# Reshaping a nanobody against a VapC toxin

The target is a VapC family toxin from a type II toxin-antitoxin system of Tetrasphaera. Its binding site is mostly helical, with adjoining loops, and mixes nonpolar, polar and charged side chains.

Target sequence: MIIETSALVSILLDEPESVRLTRAVSTANRRWLSVANYVEASVVLQRRFGTARLADVDRLCTALQISIRSVTPRMGDLAVQAHVRYGQGSGHPAGLNFGDCFAYALAMDSGQPLLFVGRDFARTDVPAAAW

Starting nanobody: QVQLQQSGGGLVQAGGSLRLSCAASGRTSSIFYTGWFRQAPGKEREFVGGIVVSDGIPTYADSVRGRFTISRDDAKATVYLQMNSLKPEDTAVYYCATLLVYRVDGIRIYELIWGQGTQVTVSS

The two are predicted to dock like this:
Amino acid sequence: MIIETSALVSILLDEPESVRLTRAVSTANRRWLSVANYVEASVVLQRRFGTARLADVDRLCTALQISIRSVTPRMGDLAVQAHVRYGQGSGHPAGLNFGDCFAYALAMDSGQPLLFVGRDFARTDVPAAAW
Amino acid sequence: QVQLQQSGGGLVQAGGSLRLSCAASGRTSSIFYTGWFRQAPGKEREFVGGIVVSDGIPTYADSVRGRFTISRDDAKATVYLQMNSLKPEDTAVYYCATLLVYRVDGIRIYELIWGQGTQVTVSS
């Protein structure tokens, strides 16, 4: 299972979906997070709370046994191709942002389903994790 | 405070069975999930299977699916791992881990608590 920023932030901020998402993450065989999405989620918390809650990202990853994965040159290539096909300004209704493309790349490269909240990834060919 | 006590490991011949127990004590109402993990010498700890308290639905790693079964006794706050058709490759230290979810001053806290580990040895 690939976790990305929308799912991770929903859990961190105690959004209505957080319990269902925590269950889905806890019962997965593997739990991977791109380092790009780790940075993106950390920036979301930093913008909202300053530095006070930055440690919460690391604590959550440890508690849910989420493995943070490097971005390789191959992942970078896949992320560029994702942006060409599905990115903001591509004309495609998915409208993936910069961080979304790395989550897409990790899911497609690993063959693992993506756990996300919202509509953008649902308009791509990425396999979706149930939640 | 939650504490975990494991039991039920040991030595068994290939094709045999063992049942592991993970008994929780203390404020067990914060338990969200109990998972089983194993670590063979020189290898990373790996997921075996787990169960969510709210729905009682277990999940399993592919390597153990159909051979291992997770069950729960809510009255005893205990989770069991029934291991059948054991193979030498199942030899490892088995850990239970419990994910606690609770609130402090309106903030959700996630905490992972580990059992002490139980050796399982499967002889050929």

All structures and binding effects here are computed predictions, not experimental measurements. Numbering runs sequentially along each chain, without an antibody scheme. Each variant is made from, and compared with, the best design so far: the working design.

## L112G

Q: Binder Leu112, in CDR3, rests against target Ala63 and Gln65. True or false: L112G would boost affinity.

A: True, predicted affinity goes up. Gly112 only grazes Ala63, while binder Phe47 gains contact with target Ala28. Leucine may fit awkwardly enough that removing it helps the binder settle. L112G joins the working design.

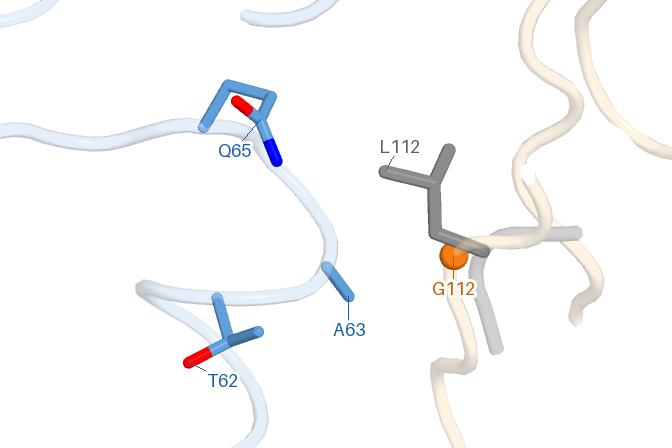
L112G, with the old residue gray, the new one orange, and target Thr62, Ala63 and Gln65 blue. Here and below, any dashes link polar atoms that lie close in one sampled model; the text counts only contacts that most of the models share.

## R108H

Q: Binder Arg108, in CDR3, lies against target Asp14 and forms a salt bridge with it. Does R108H make the binder less effective?

A: Yes, predicted binding weakens. Histidine hydrogen-bonds to Asp14 and the target's Ile11 backbone, and its own backbone bonds to that of target Leu12. These bonds apparently cannot replace the lost charge pairing, so arginine stays.

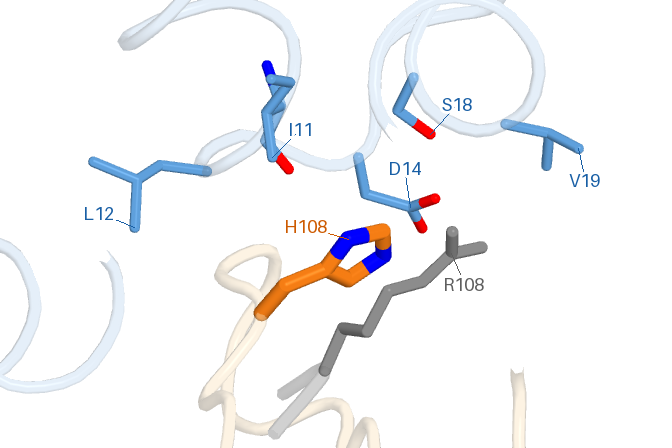
R108H beside target Ile11, Leu12 and Asp14.

## G112M

Q: Binder Gly112 sits lightly against target Ala63. How would you characterise the effect of G112M?

A: Very unfavourable: predicted binding suffers badly. No reliable pose emerges, so contacts cannot explain the loss, though methionine may be too long here. Glycine stays.

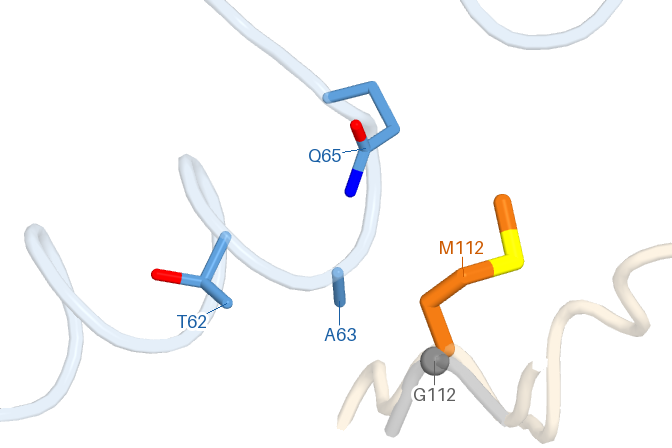
G112M laid onto the earlier design's pose, near target Thr62, Ala63 and Gln65.

## D55L

Q: Binder Asp55, in CDR2, forms a salt bridge with target Arg23. In short, what does D55L do?

A: It greatly reduces predicted binding, and the binder's placement becomes uncertain. Leucine cannot pair with arginine's positive charge, which is the likely cost. Aspartate stays.

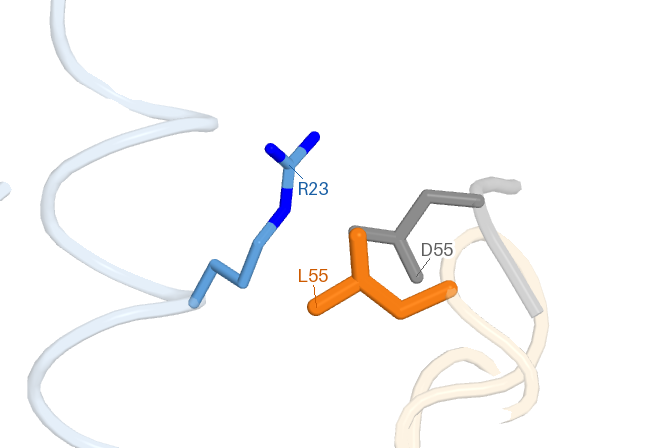
D55L beside target Arg23.

## R108E

Q: Suppose R108E replaces the binder arginine that pairs with target Asp14. What happens?

A: Binding is expected to weaken sharply, and no dependable pose is found. Glutamate probably turns attraction to Asp14 into repulsion. Together with the histidine variant, this argues for a positive charge, and Arg108 remains.

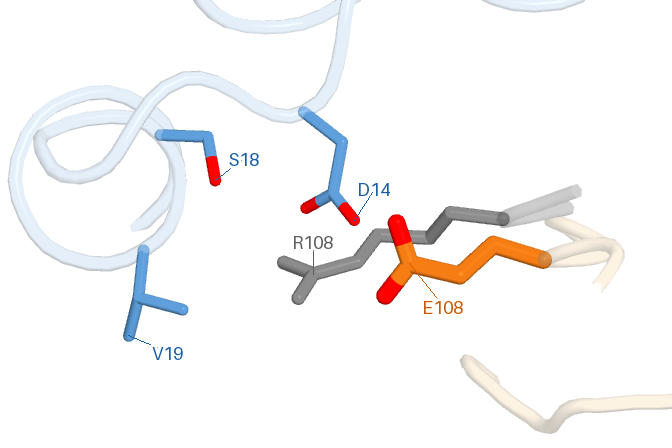
R108E laid onto the earlier design's pose, near target Asp14, Ser18 and Val19.

## Y110L

Q: Binder Tyr110, in CDR3, covers target Ile11 and Leu60. True or false: Y110L would raise affinity.

A: False; predicted affinity goes down. Leucine touches the same residues, so the contacts offer no clear explanation. A broad aromatic ring may cover this nonpolar patch more fully. Tyrosine stays.

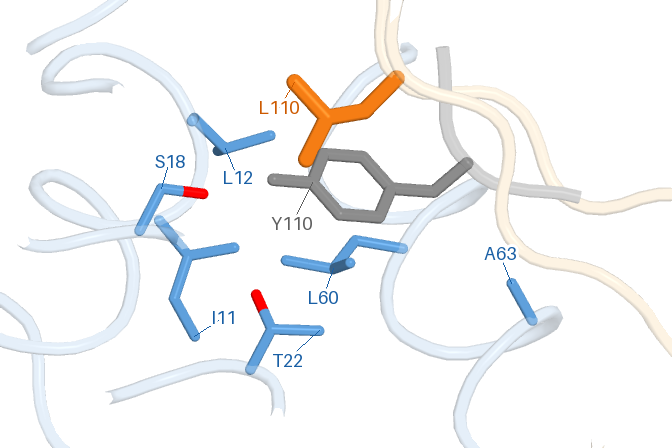
Y110L among target residues including Ile11, Thr22 and Leu60.

## Y33H

Q: Binder Tyr33, in CDR1, leans on target Ser26 and hydrogen-bonds to its backbone. Does Y33H make the binder less effective?

A: No, it is predicted to be about equally effective. Histidine preserves those interactions, which probably explains the tie. Binder Tyr110 also gains a hydrogen bond to the target's Ile11 backbone. The working design is unchanged.

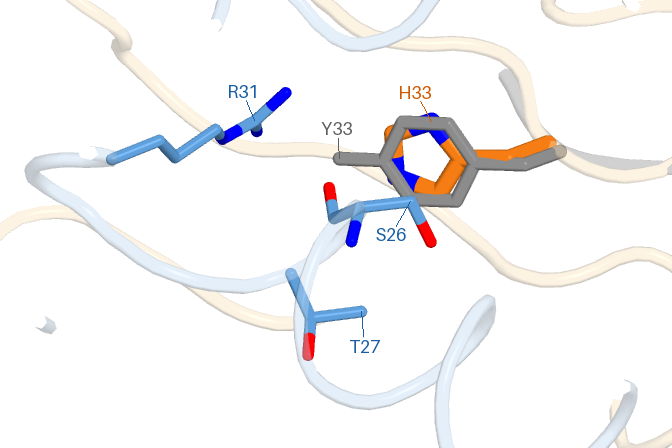
Y33H beside target Ser26, Thr27 and Arg31.

## Y33S

Q: Y33S swaps the same binder tyrosine, with its hold on target Ser26, for a small polar residue. How would you characterise the effect?

A: Very favourable: predicted binding improves greatly. Serine hardly reaches Ser26, and binder Tyr110 again bonds to the target's Ile11 backbone. Histidine brings that bond too, so it is unlikely to explain the gain alone. Perhaps removing the ring relieves crowding against the helix. Y33S is carried forward alongside L112G.

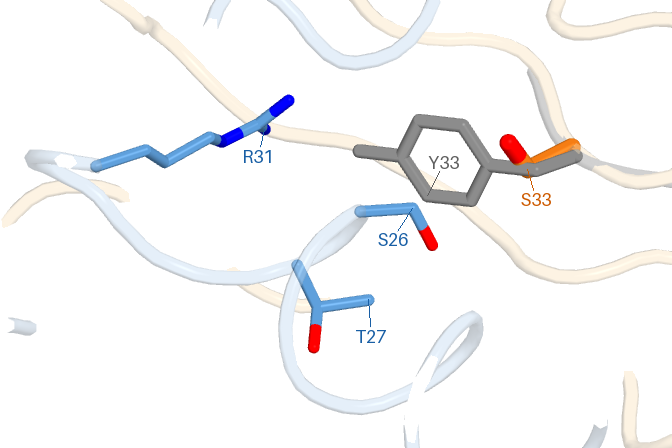
Y33S beside target Ser26, Thr27 and Arg31.

## E111S

Q: Binder Glu111, in CDR3, only brushes target Ala63. What is the binding consequence of E111S?

A: Predicted binding is much reduced. Serine also brushes Ala63, but the pose shifts and binder Phe37 loses target Gln65. The local contacts do not explain this; glutamate may help hold CDR3 in shape. It stays.

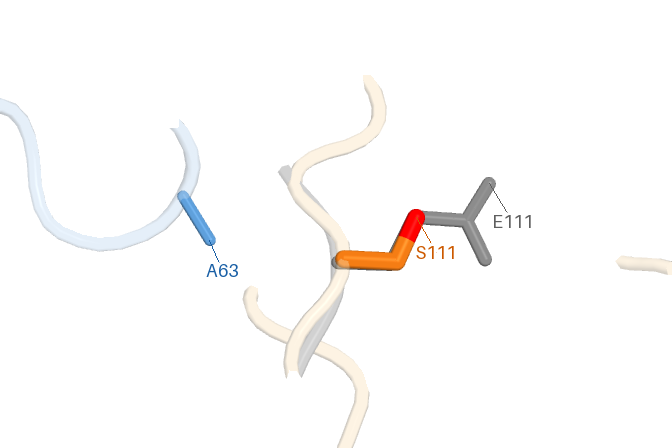
E111S beside target Ala63.

## G112V

Q: Suppose G112V adds a branched side chain where the binder's glycine skims target Ala63. What happens?

A: Predicted binding changes little. Valine settles against target Thr62 and Ala63, but perhaps buries too little surface to matter. The working design keeps glycine.

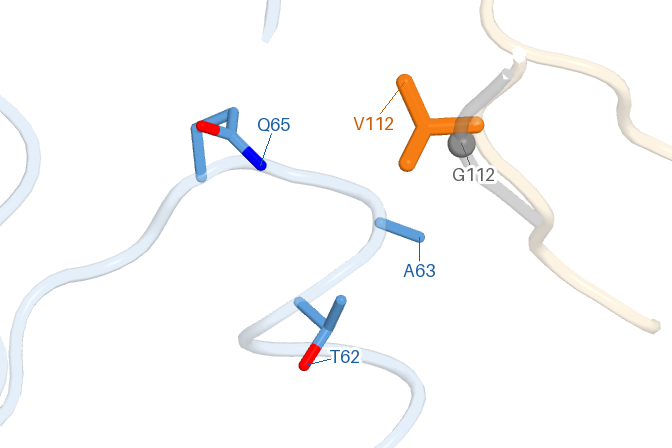
G112V beside target Thr62, Ala63 and Gln65.

## F32N

Q: Binder Phe32, in CDR1, lies across target Val19, Thr22 and Arg23. True or false: F32N would boost affinity.

A: False; predicted affinity falls steeply. Asparagine makes only glancing contact with target Thr22 and Ser26. A small polar amide probably cannot replace the ring's broad cover of this helix. Phenylalanine stays.

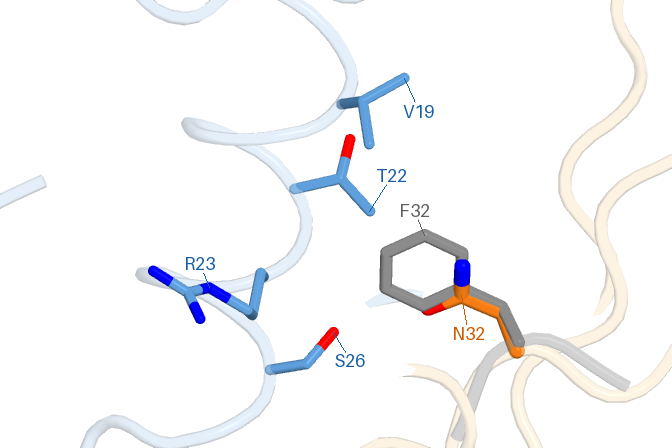
F32N beside target Val19, Thr22, Arg23 and Ser26.

## G112I

Q: Binder Gly112 still makes only faint contact with target Ala63. Does G112I make the binder less effective?

A: No, it is predicted to be more effective. Isoleucine contacts target Thr62, Ala63 and Gln65, although binder Tyr110 loses its bond to the target's Ile11 backbone. Like valine, isoleucine branches next to the backbone, but its extra carbon may be what brings Gln65 within reach. Shape seems to matter, since leucine is the same size yet trails glycine in the earlier comparison. Ile112 joins Ser33 in the working design.

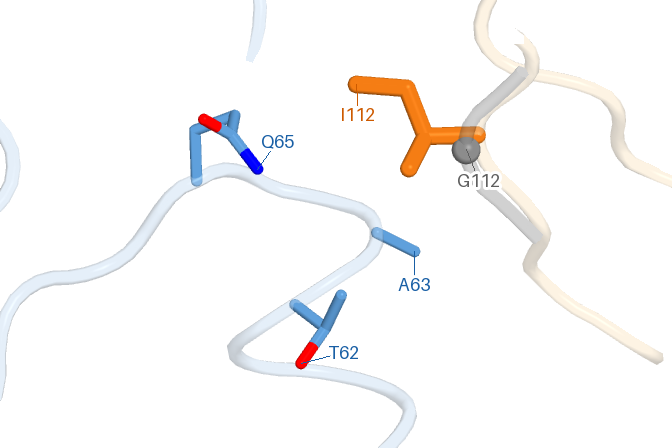
G112I beside target Thr62, Ala63 and Gln65.

## I112R

Q: Binder Ile112 now nestles against target Thr62, Ala63 and Gln65. How would you characterise the effect of I112R?

A: Very unfavourable: modelled binding suffers heavily. Arginine touches Ala63 and hydrogen-bonds to its backbone, but gives up Thr62 and Gln65. Binder Phe47 loses target Ala28 and Asn29, while binder Ile107 picks up target Phe49 and Arg53. As with methionine, a long, flexible chain seems ill suited here. Isoleucine stays.

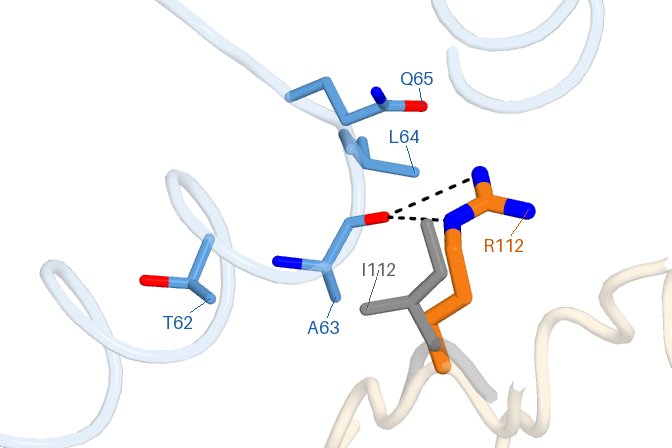
I112R beside target Thr62, Ala63, Leu64 and Gln65.

## F32I

Q: F32I keeps the binder nonpolar where Phe32 meets target Val19, Thr22 and Arg23. What is the consequence?

A: Predicted binding is greatly reduced. The binder adopts a different pose, with isoleucine contacting only Val19. Nonpolar character alone appears insufficient, and Phe32 remains.

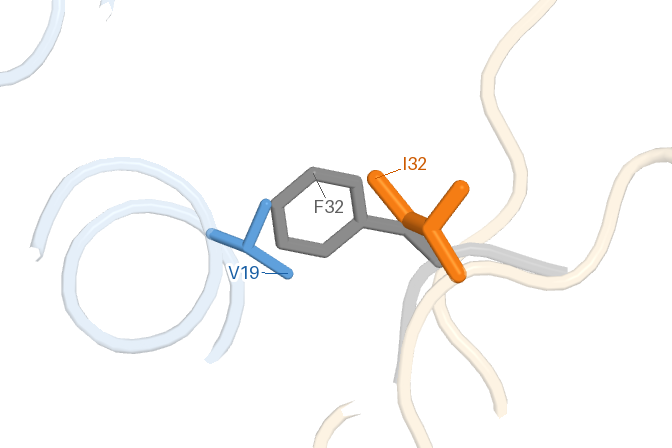
F32I near target Val19, with the old binder laid onto the new pose.

## F32A

Q: Suppose F32A trims that binder side chain, spanning target Val19, Thr22 and Arg23, to a methyl group. What happens?

A: Binding is expected to weaken severely. The pose again changes, and alanine scarcely reaches Val19. All three replacements suggest that the large, flat ring anchors CDR1, and it is retained.

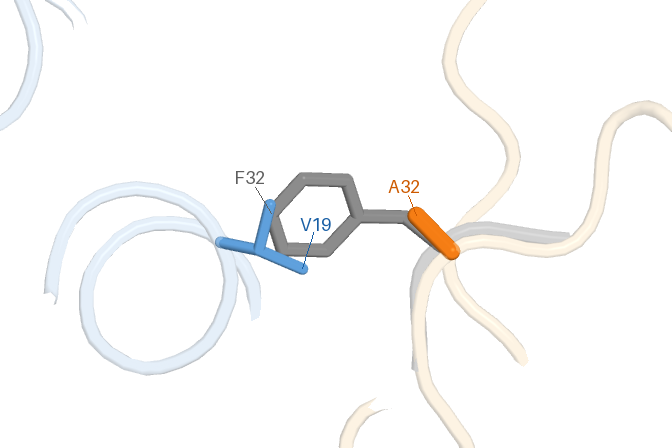
F32A near target Val19, with the old binder laid onto the new pose.

## S54A

Q: Binder Ser54, in CDR2, lies just within reach of target Arg23. True or false: S54A would raise affinity.

A: False; predicted affinity stays about level. Alanine makes no consistent target contact, suggesting that the serine hydroxyl contributes little. The replacement is not carried forward.

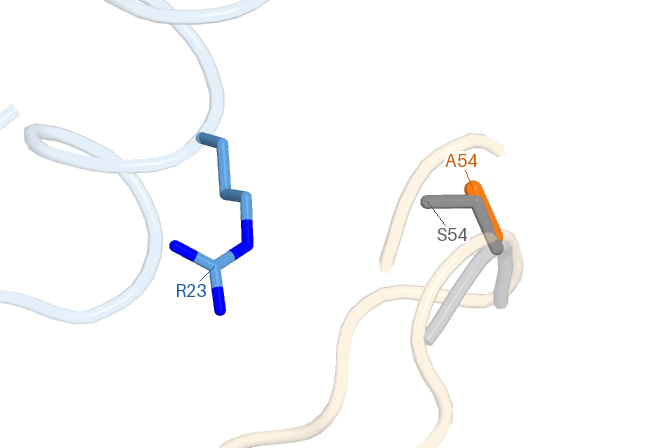
S54A beside target Arg23.

## T59D

Q: Binder Thr59, in CDR2, rests on target Thr27. Does T59D make the binder less effective?

A: Yes, it is predicted to be far less effective. Aspartate keeps the Thr27 contact and adds a salt bridge to target Arg23. Despite other new contacts, binder Phe32, Phe37 and Phe47 lose target Arg23, Gln65 and Ala28, respectively. The new charge pair may rearrange the interface at the expense of aromatic packing. Threonine stays.

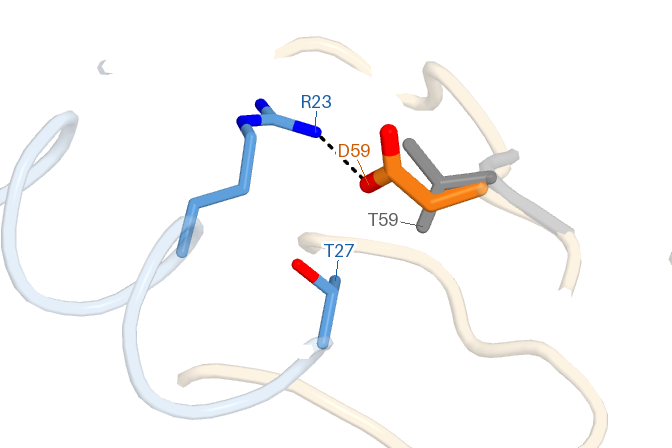
T59D near target Arg23 and Thr27, with the old binder laid onto the new pose.

## Y33S + L112I

The best design overall carries Y33S + L112I relative to the start. It is predicted to bind far better than the starting nanobody, with a confidently modelled interface.

Final sequence: QVQLQQSGGGLVQAGGSLRLSCAASGRTSSIFSTGWFRQAPGKEREFVGGIVVSDGIPTYADSVRGRFTISRDDAKATVYLQMNSLKPEDTAVYYCATLLVYRVDGIRIYEIIWGQGTQVTVSS

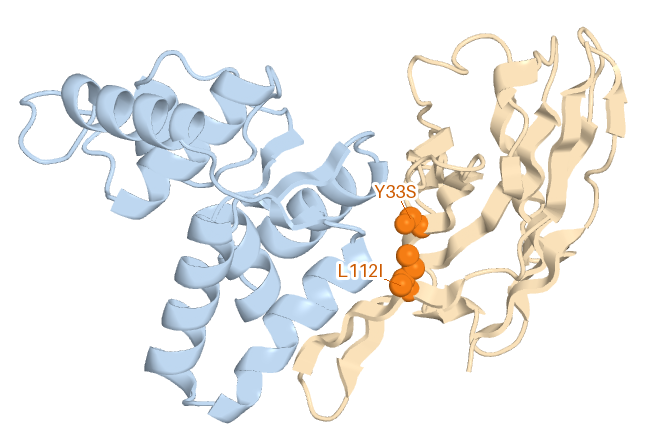
The final complex, with the target pale blue, the binder pale orange and the Y33S + L112I side chains as orange spheres.

## What this target wants

The predictions favour aromatic cover for the target's helices: binder Phe32 over Val19, Thr22 and Arg23, and binder Tyr110 over Ile11, Thr22 and Leu60. They also favour complementary charges, with binder Asp55 facing target Arg23 and binder Arg108 facing target Asp14.

Elsewhere on the binder, they favour a small serine over a ring at position 33, isoleucine at 112, and keeping Glu111 despite its slight contact. Several untested binder residues also support the modelled interface. Arg103 pairs with target Asp14, Leu99 meets target Ala63 and Leu64, and Phe47 covers target Thr27 to Asn29. Framework residues Phe37, Arg45 and Trp114 gather around target Gln65.

The predictions argue against removing the binder's rings at 32 and 110, breaking its charge pairs, placing long, flexible chains at 112, or putting aspartate at 59. On this surface, a new hydrogen bond or salt bridge may not repay the interactions it displaces.